The target is a DUF3168 domain-containing protein from Hyphomicrobiales: MPTETNIEVRLKKELKDAALGWSIAWPNQPYSGSKPYLVAQIVRIDRRDDTHDGTLTISQGRMIVTVVSEKGKSTRTSNTMADQVAAVFPHGKRMTVTGGEIVIMKPPLIQDGFPQDADWRTPVIIDYQAS

The starting design is an 87-residue minibinder: SELREFLQAVKAEYEAAKEKGDDEALKDVIWELILGFGDRDSSELQALMSELYKTAEGTLDRLSSSELISLADNFIEQVENILEANQ

The predicted pose of the binder on its target:
């Protein structure tokens, strides 16, 4: 069973290693580059035993990858970026991680973009399980 | 703790990468430190990973094997010290 830190790191590294050509603003760094860029965060949902005898522990969560683009500009580039992110994590993708495996549980959900300050934000929701 | 267990896994990967002379695996170790410790509720870890990130973002692909090892040794030791001090 992977630790939550191993799961988080493995998911973020998969995004980094995809080399989509877009900058990723990592959590503890002021991002000084230009828009558009990506932000990744993990939202943990549940940790449970998924067998009657308790021999299989499952961690369930989401990675939310947000495309951050210019407010008031065409959404074509941000929609292309969202499609590229979704393509990295197709339903059924399996990723080896220390202590187990991560599986993408659904097709990624590209949510409607929304304004925030000077930004246009388009979230991509990537549902995973690890065991 | 979970962070101590994570660090031990990273150190095992690091020792294997050093033995193989695998520069790509050494770079992976550097990124695992950043990604694993950079988003923690610890100003010391945040500041330390910010320093490592600046090196990785700009120059990591241009470092020699010995420079990658020196960088990893230094930052792994500092992470260990921070985790020990916060027991």
């Amino acid at each position: 069973m992977p630790t939550e830190t191993n799961i988080e790191v493995r998911l973020k590294k998969e995004l980094k290693d995809a080399a989509l050509g877009w900058s990723i603003a990592w959590p503890n760094q002021p991002y000084s580059g230009s828009k558009p860029y990506l932000v990744a965060q993990i939202v943990r949902i549940d940790r449970r035993d998924d067998t009657h005898d308790g021999t299989l522990t499952i961690s369930q969560g989401r990675m939310i990858v947000t495309v951050v683009s210019e407010k008031g500009k065409s959404t074509r580039t941000s929609n292309t970026m969202a499609d590229q992110v979704a393509a990295v994590f197709p339903h059924g993708k399996r990723m080896t991680v220390t202590g187990g495996e991560i599986v993408i549980m659904k097709p990624p959900l590209i949510q409607d973009g929304f304004p925030q300050d000077a930004d246009w934000r388009t979230p991509v929701i990537i549902d995973y399980q690890a065991s | 703790s979970e962070l101590r267990e994570f660090l031990q896994a990273v150190k095992a990967e690091y020792e294997a990468a050093k033995e193989k002379g695998d520069d790509e695996a050494l770079k992976d170790v550097i990124w695992e430190l950043i990604l694993g410790f950079g988003d923690r509720d610890s100003s010391e870890l945040q500041a330390l990973m910010s320093e490592l990130y600046k090196t990785a973002e700009g120059t990591l692909d241009r470092l020699s094997s010995s420079e990658l090892i020196s960088l990893a040794d230094n930052f792994i030791e500092q992470v260990e010290n921070i985790l020990e001090a916060n027991q």

The site spans a target helix and a nearby loop running from Trp26 to Gln29. Binder helix 1 meets the start of the target helix around Thr5. Binder helix 2 covers target Val9, Trp26 and a row of lysines (Lys12, Lys13 and Lys16), while binder helix 3 lies against the loop. All structures and outcomes described here are computed rather than measured, and real binding may differ.

## Step 1: p.Gly36Thr

The p.Gly36Thr variant is predicted to bind far worse than the starting design, which remains the current lead. Gly36, in binder helix 2, only grazes target Thr5 and Val9, and with threonine there the binder cannot be placed reliably. The helices may approach too closely to admit a branched side chain.

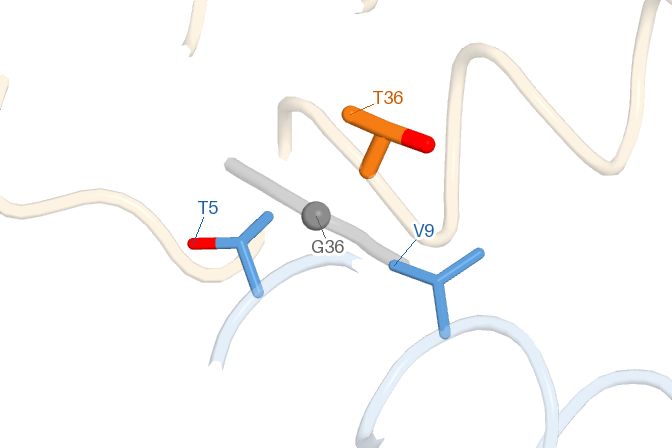
Binder p.Gly36Thr beside target Thr5 and Val9, with the old side chain in gray, the new one in orange and target residues in blue. Only one of the repeated predictions is pictured each time, with dashes for its possible hydrogen bonds; the description keeps to bonds found in a majority of the models.

## Step 2: p.Glu2Gln and p.Phe6Trp

For p.Glu2Gln with p.Phe6Trp, the prediction is sharply reduced binding, and neither is kept. Binder Glu2 rests against target Thr3 and Thr5, hydrogen bonding to Thr5 and to the backbone of Glu4 and Thr5. Binder Phe6 covers target Thr5, Asn6 and Val9. The variant has no dependable bound arrangement. Losing a negative charge suited to a helix amino terminus could be responsible, as could the larger ring.

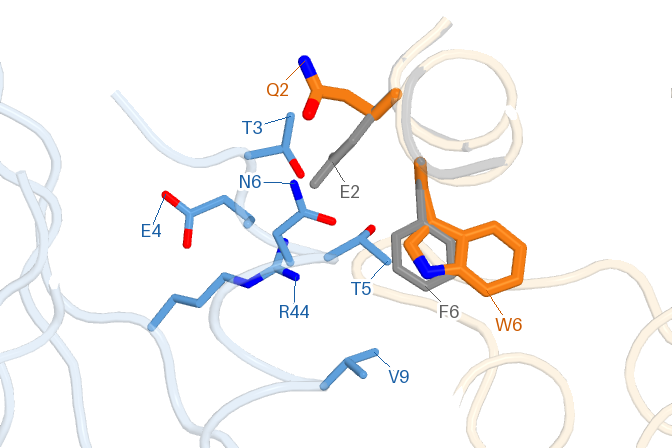
Binder p.Glu2Gln and p.Phe6Trp, superposed on the earlier design's pose, with target Thr3 to Asn6, Val9 and Arg44.

## Step 3: p.Glu2Met and p.Gln46Met

The expected effect of p.Glu2Met with p.Gln46Met on binding is unfavorable, so the current lead stands. Methionine cannot reproduce the side-chain hydrogen bonds of binder Glu2, and at binder position 46 it removes an amide lying against target Asn28. The variant's placement is uncertain, and either loss of polarity may contribute.

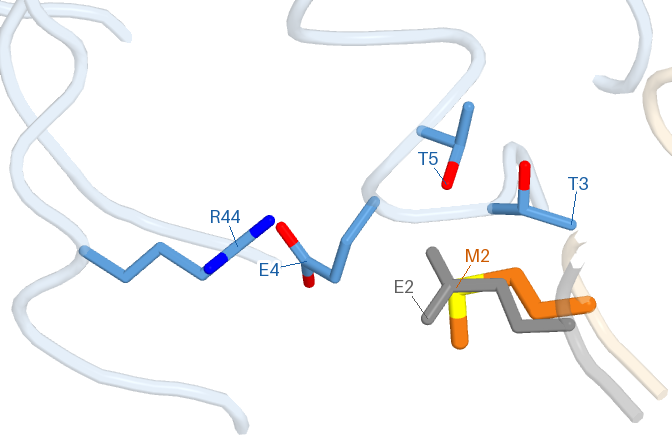
Binder p.Glu2Met with target Thr3, Glu4, Thr5 and Arg44.

## Step 4: p.Leu3Thr and p.Glu32Leu

The variant carrying p.Leu3Thr and p.Glu32Leu is modelled as binding worse and is set aside. In the current lead, binder Leu3 brushes target Thr5, and binder Glu32 leans on target Val9. Although leucine is a plausible partner for valine, no reliable complex emerges, so the contacts cannot show which substitution is costly.

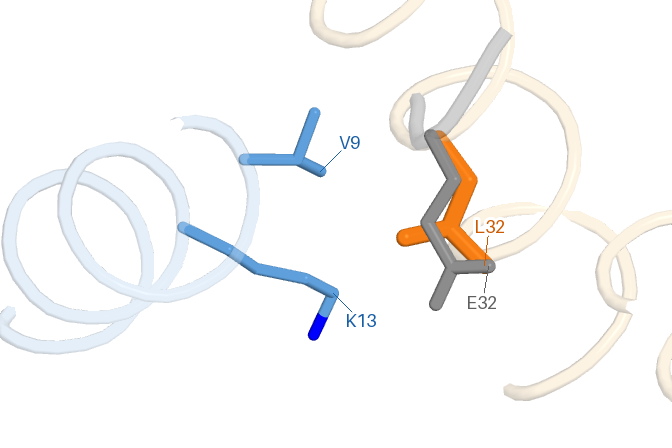
Binder p.Glu32Leu with target Val9 and Lys13.

## Step 5: p.Phe6Thr

For p.Phe6Thr, the prediction is reduced binding, and binder Phe6 stays. Its ring spans target Thr5, Asn6 and Val9, whereas the threonine variant has no well-defined position on the target. A small polar side chain probably covers too little of this helix face.

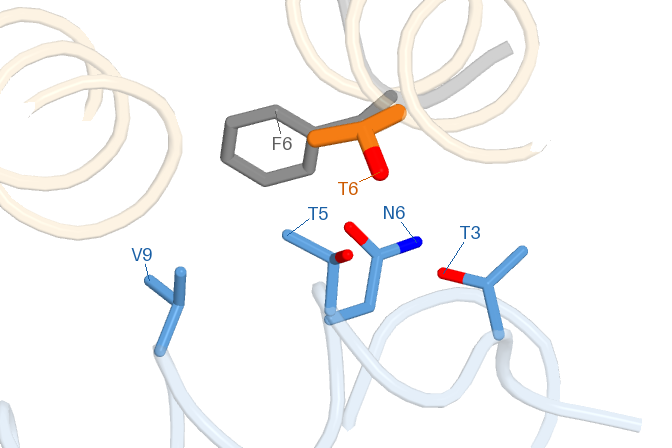
Binder p.Phe6Thr with target Thr3, Thr5, Asn6 and Val9.

## Step 6: p.Ser50Tyr

The computed effect of p.Ser50Tyr on binding is essentially null, and the current lead is unchanged. Ser50, in binder helix 3, hydrogen bonds to target Gln29. Tyrosine lies against that residue instead, while binder Asp39 gains contact with target Asn28 and a hydrogen bond to its backbone. The gains and the loss appear to cancel.

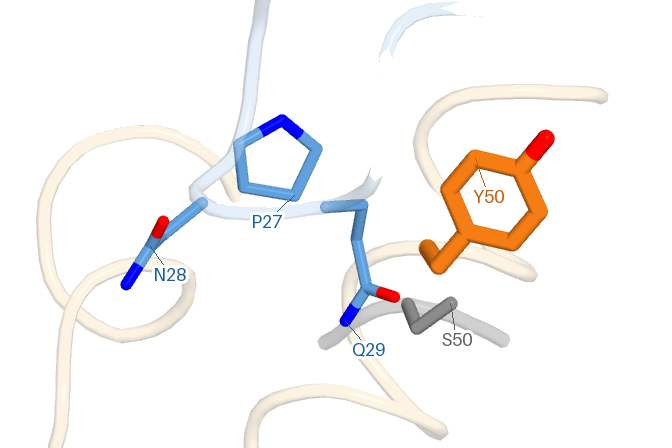
Binder p.Ser50Tyr with target Pro27, Asn28 and Gln29.

## Step 7: p.Glu2Thr and p.Leu35Met

With p.Glu2Thr and p.Leu35Met, the interface is predicted to be much weaker, and both are dropped. Binder Leu35 sits among target Val9, Lys12, Lys13 and Trp26, and the variant cannot be positioned with confidence. Flexible methionine may fill this patch less firmly, or threonine may fall short of the target backbone that binder Glu2 reaches.

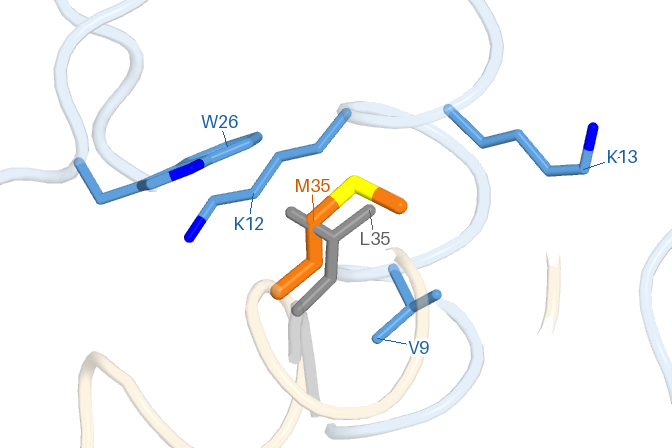
Binder p.Leu35Met with target Val9, Lys12, Lys13 and Trp26.

## Step 8: p.Gly36Ser

For p.Gly36Ser, the prediction is greatly reduced binding, so glycine is retained. The glancing contact of binder Gly36 with target Thr5 and Val9 again gives way to an uncertain complex. Since even serine behaves like threonine, this position probably has little room for a side chain, at least a polar one.

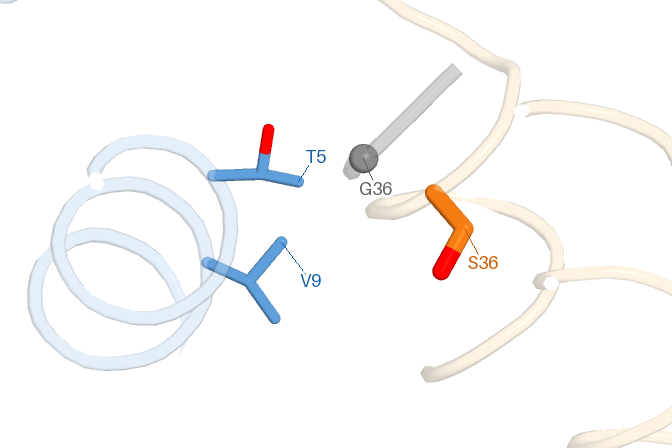
Binder p.Gly36Ser with target Thr5 and Val9.

## Step 9: p.Asp28Glu

The expected effect of p.Asp28Glu on binding is about neutral, and it is not adopted. Either acid at this position in binder helix 2 forms a salt bridge with target Lys13, which may explain the tolerance. The longer glutamate, however, loses the packing against that lysine and approaches the like-charged target Asp17, while binder Glu32 loses contact with target Val9.

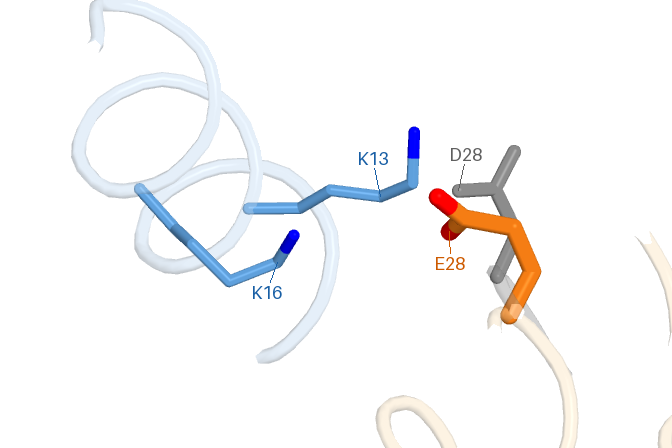
Binder p.Asp28Glu with target Lys13 and Lys16.

## Step 10: p.Tyr53Leu

The p.Tyr53Leu variant is predicted to bind far better and becomes the current lead. Leucine in binder helix 3 touches target Trp26 and Gln29, as tyrosine does. New hydrogen bonds appear nearby, linking the binder Arg40 backbone to target Asn28, binder Gln46 to the target Asn28 backbone, and the binder Gln46 backbone to target Gln29. The smaller side chain may let the binder settle more closely against the loop.

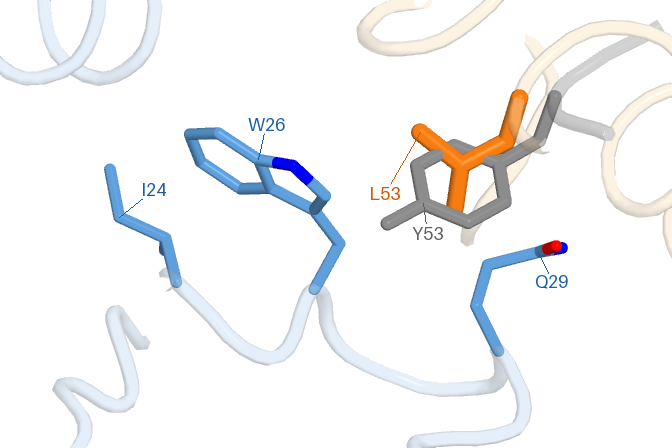
Binder p.Tyr53Leu with target Ile24, Trp26 and Gln29.

## Step 11: p.Asp28Val

The modelled effect of p.Asp28Val on binding is strongly unfavorable, and the current lead keeps aspartate. Valine still touches target Lys13 and removes the like charge near target Asp17, but it cannot form the salt bridge. Hydrogen bonds from binder Arg40 and Gln46 to target Asn28 also disappear. Given that glutamate is tolerated, negative charge seems to matter more here than packing.

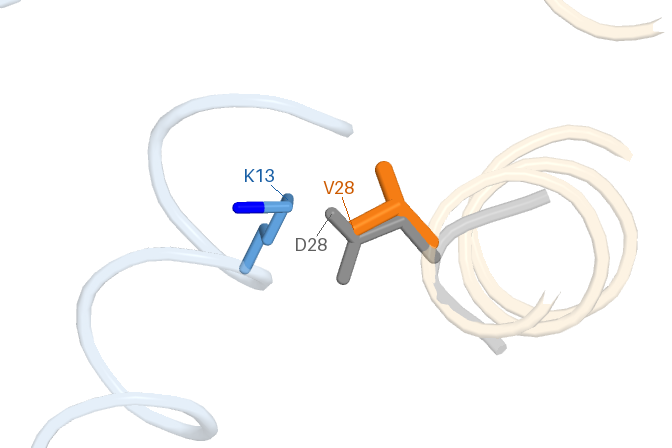
Binder p.Asp28Val with target Lys13.

## Step 12: p.Leu35Phe

For p.Leu35Phe, the prediction is enhanced binding, and it joins p.Tyr53Leu in the current lead. Phenylalanine keeps leucine's contacts with target Val9, Lys12, Lys13 and Trp26, extends to Lys16, and hydrogen bonds through its backbone to Lys12. The broad ring probably covers the hydrocarbon stems of the lysines more fully.

Elsewhere, binder Asp39 gains contact with target Asn28 but loses its salt bridge to target Lys12. Binder Arg40 gains a hydrogen bond to target Thr5, and binder Trp31 parts from target Trp26.

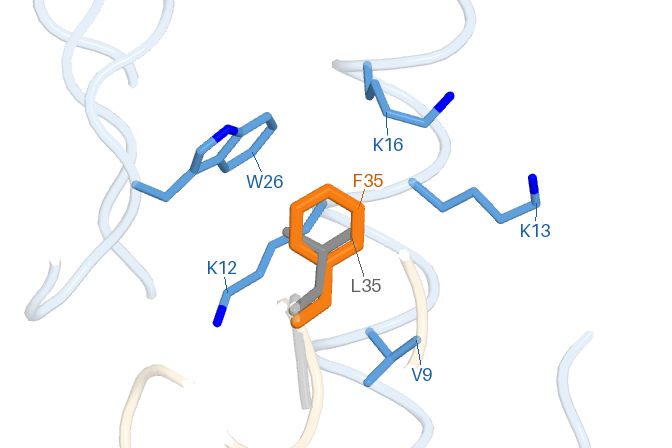
Binder p.Leu35Phe with target Val9, Lys12, Lys13, Lys16 and Trp26.

## Step 13: p.Gly38Arg

The p.Gly38Arg variant is expected to bind far worse and is not carried forward. Gly38, in binder helix 2, hydrogen bonds through its backbone to target Gln29. With arginine, no trustworthy bound position is found. A long, charged side chain may prevent the close approach that this bond requires.

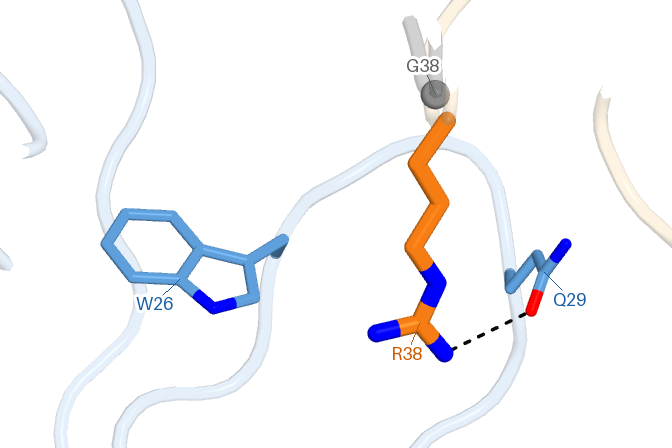
Binder p.Gly38Arg with target Trp26 and Gln29.

## Step 14: p.Ala9Gln and p.Arg40Gln

For p.Ala9Gln with p.Arg40Gln, the prediction is improved binding, and both enter the current lead. Ala9 in binder helix 1 has no consistent partner, whereas glutamine hydrogen bonds to target Asn6 and Thr98 and rests against the latter. Binder Phe6 also regains contact with target Asn6.

In the binder loop, Gln40 retains the backbone hydrogen bond to target Asn28. It gives up arginine's hydrogen bond to target Thr5 and salt bridge to target Glu8, but removes a positive charge near target Arg44. The benefit could come from the new contacts, reduced repulsion or both.

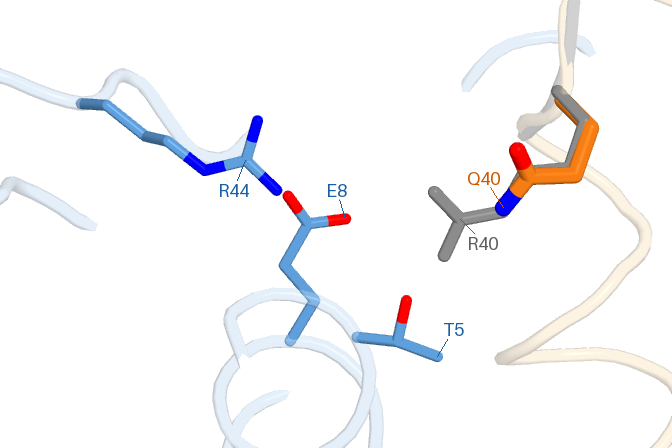
Binder p.Arg40Gln with target Thr5, Glu8 and Arg44.

## Step 15: p.Asp39Leu and p.Met49Arg

The computed effect of p.Asp39Leu with p.Met49Arg on binding is highly unfavorable, and neither is retained. In the current lead, binder Asp39 lies near the like-charged target Glu8, touches target Pro27 and Asn28, and again forms a salt bridge with target Lys12. Leucine contacts target Thr5 and Glu8 instead. Binder Met49 only skims target Gln29, whereas arginine hydrogen bonds to it and to the target backbone at Pro27 and Asn28.

Binder Asp28, Gly38 and Ser50 gain interactions, while binder Phe6, Gln9 and Phe35 lose some. The lost salt bridge may outweigh the new bonds, but the two substitutions cannot be separated.

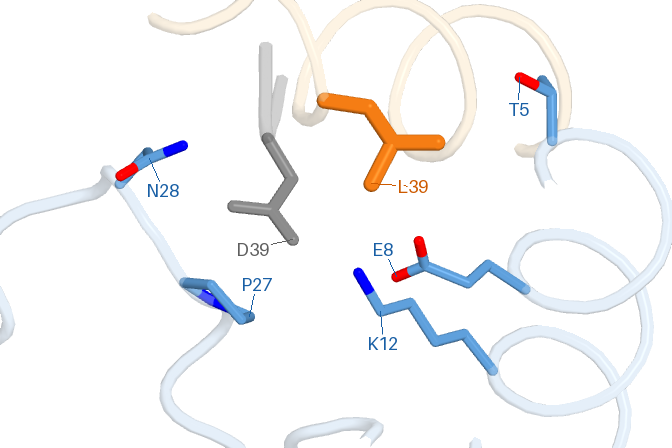
Binder p.Asp39Leu with target Thr5, Glu8, Lys12, Pro27 and Asn28.

## Step 16: p.Phe35Tyr

The p.Phe35Tyr variant is predicted to bind much worse, so the current lead stands. Tyrosine preserves the contacts with target Val9, Lys12, Lys13, Lys16 and Trp26. Binder Glu2 gains a hydrogen bond to the target Glu4 backbone, but binder Phe6 leaves target Asn6, and binder Gln40 and Gln46 lose hydrogen bonds to target Asn28. The ring's own contacts do not explain the decline, though accommodating its hydroxyl may shift the wider interface.

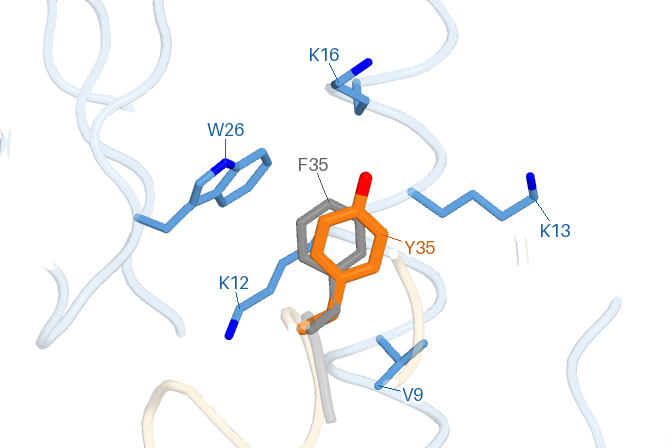
Binder p.Phe35Tyr with target Val9, Lys12, Lys13, Lys16 and Trp26.

## Final design and target preferences

The best design carries p.Ala9Gln, p.Leu35Phe, p.Arg40Gln and p.Tyr53Leu. It is predicted to bind far better than the starting design, and its interface is modelled with confidence.

Its sequence is: SELREFLQQVKAEYEAAKEKGDDEALKDVIWELIFGFGDQDSSELQALMSELLKTAEGTLDRLSSSELISLADNFIEQVENILEANQ

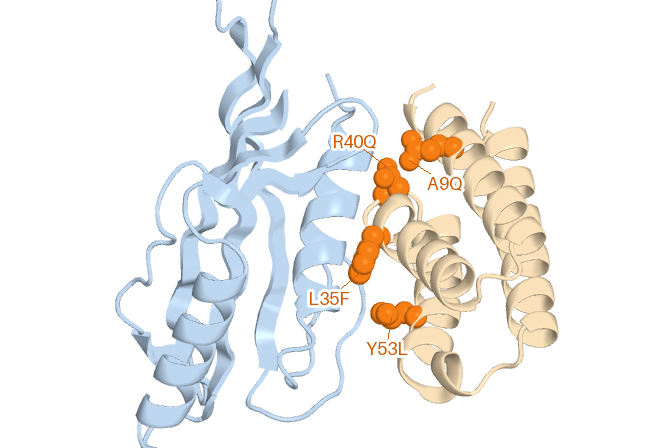
The whole final complex, with the target in pale blue, the binder in pale orange and side chains that differ from the start as orange spheres.

The predictions favor nonpolar side chains of carefully matched size. At binder position 35, phenylalanine suits target Val9, Trp26 and the lysine row better than leucine or tyrosine. At binder position 53, leucine is strongly preferred to tyrosine against target Trp26 and Gln29. At binder position 6, phenylalanine is preferred to threonine on the target helix.

Around this core, the predictions favor an acid at binder position 28 for target Lys13, and hydrogen bonds to target Asn28 and Gln29. Glutamines at binder positions 9 and 40 are supported as a pair. Binder Glu2, Asp39 and Gln46 appear worth keeping, although each is changed only alongside another residue. Binder positions 36 and 38 fare best as glycine, probably because the backbone passes close to the target. The changes to avoid, according to these predictions, are added bulk at those glycines, loss of charge at binder position 28 and a hydroxyl on the ring at binder position 35.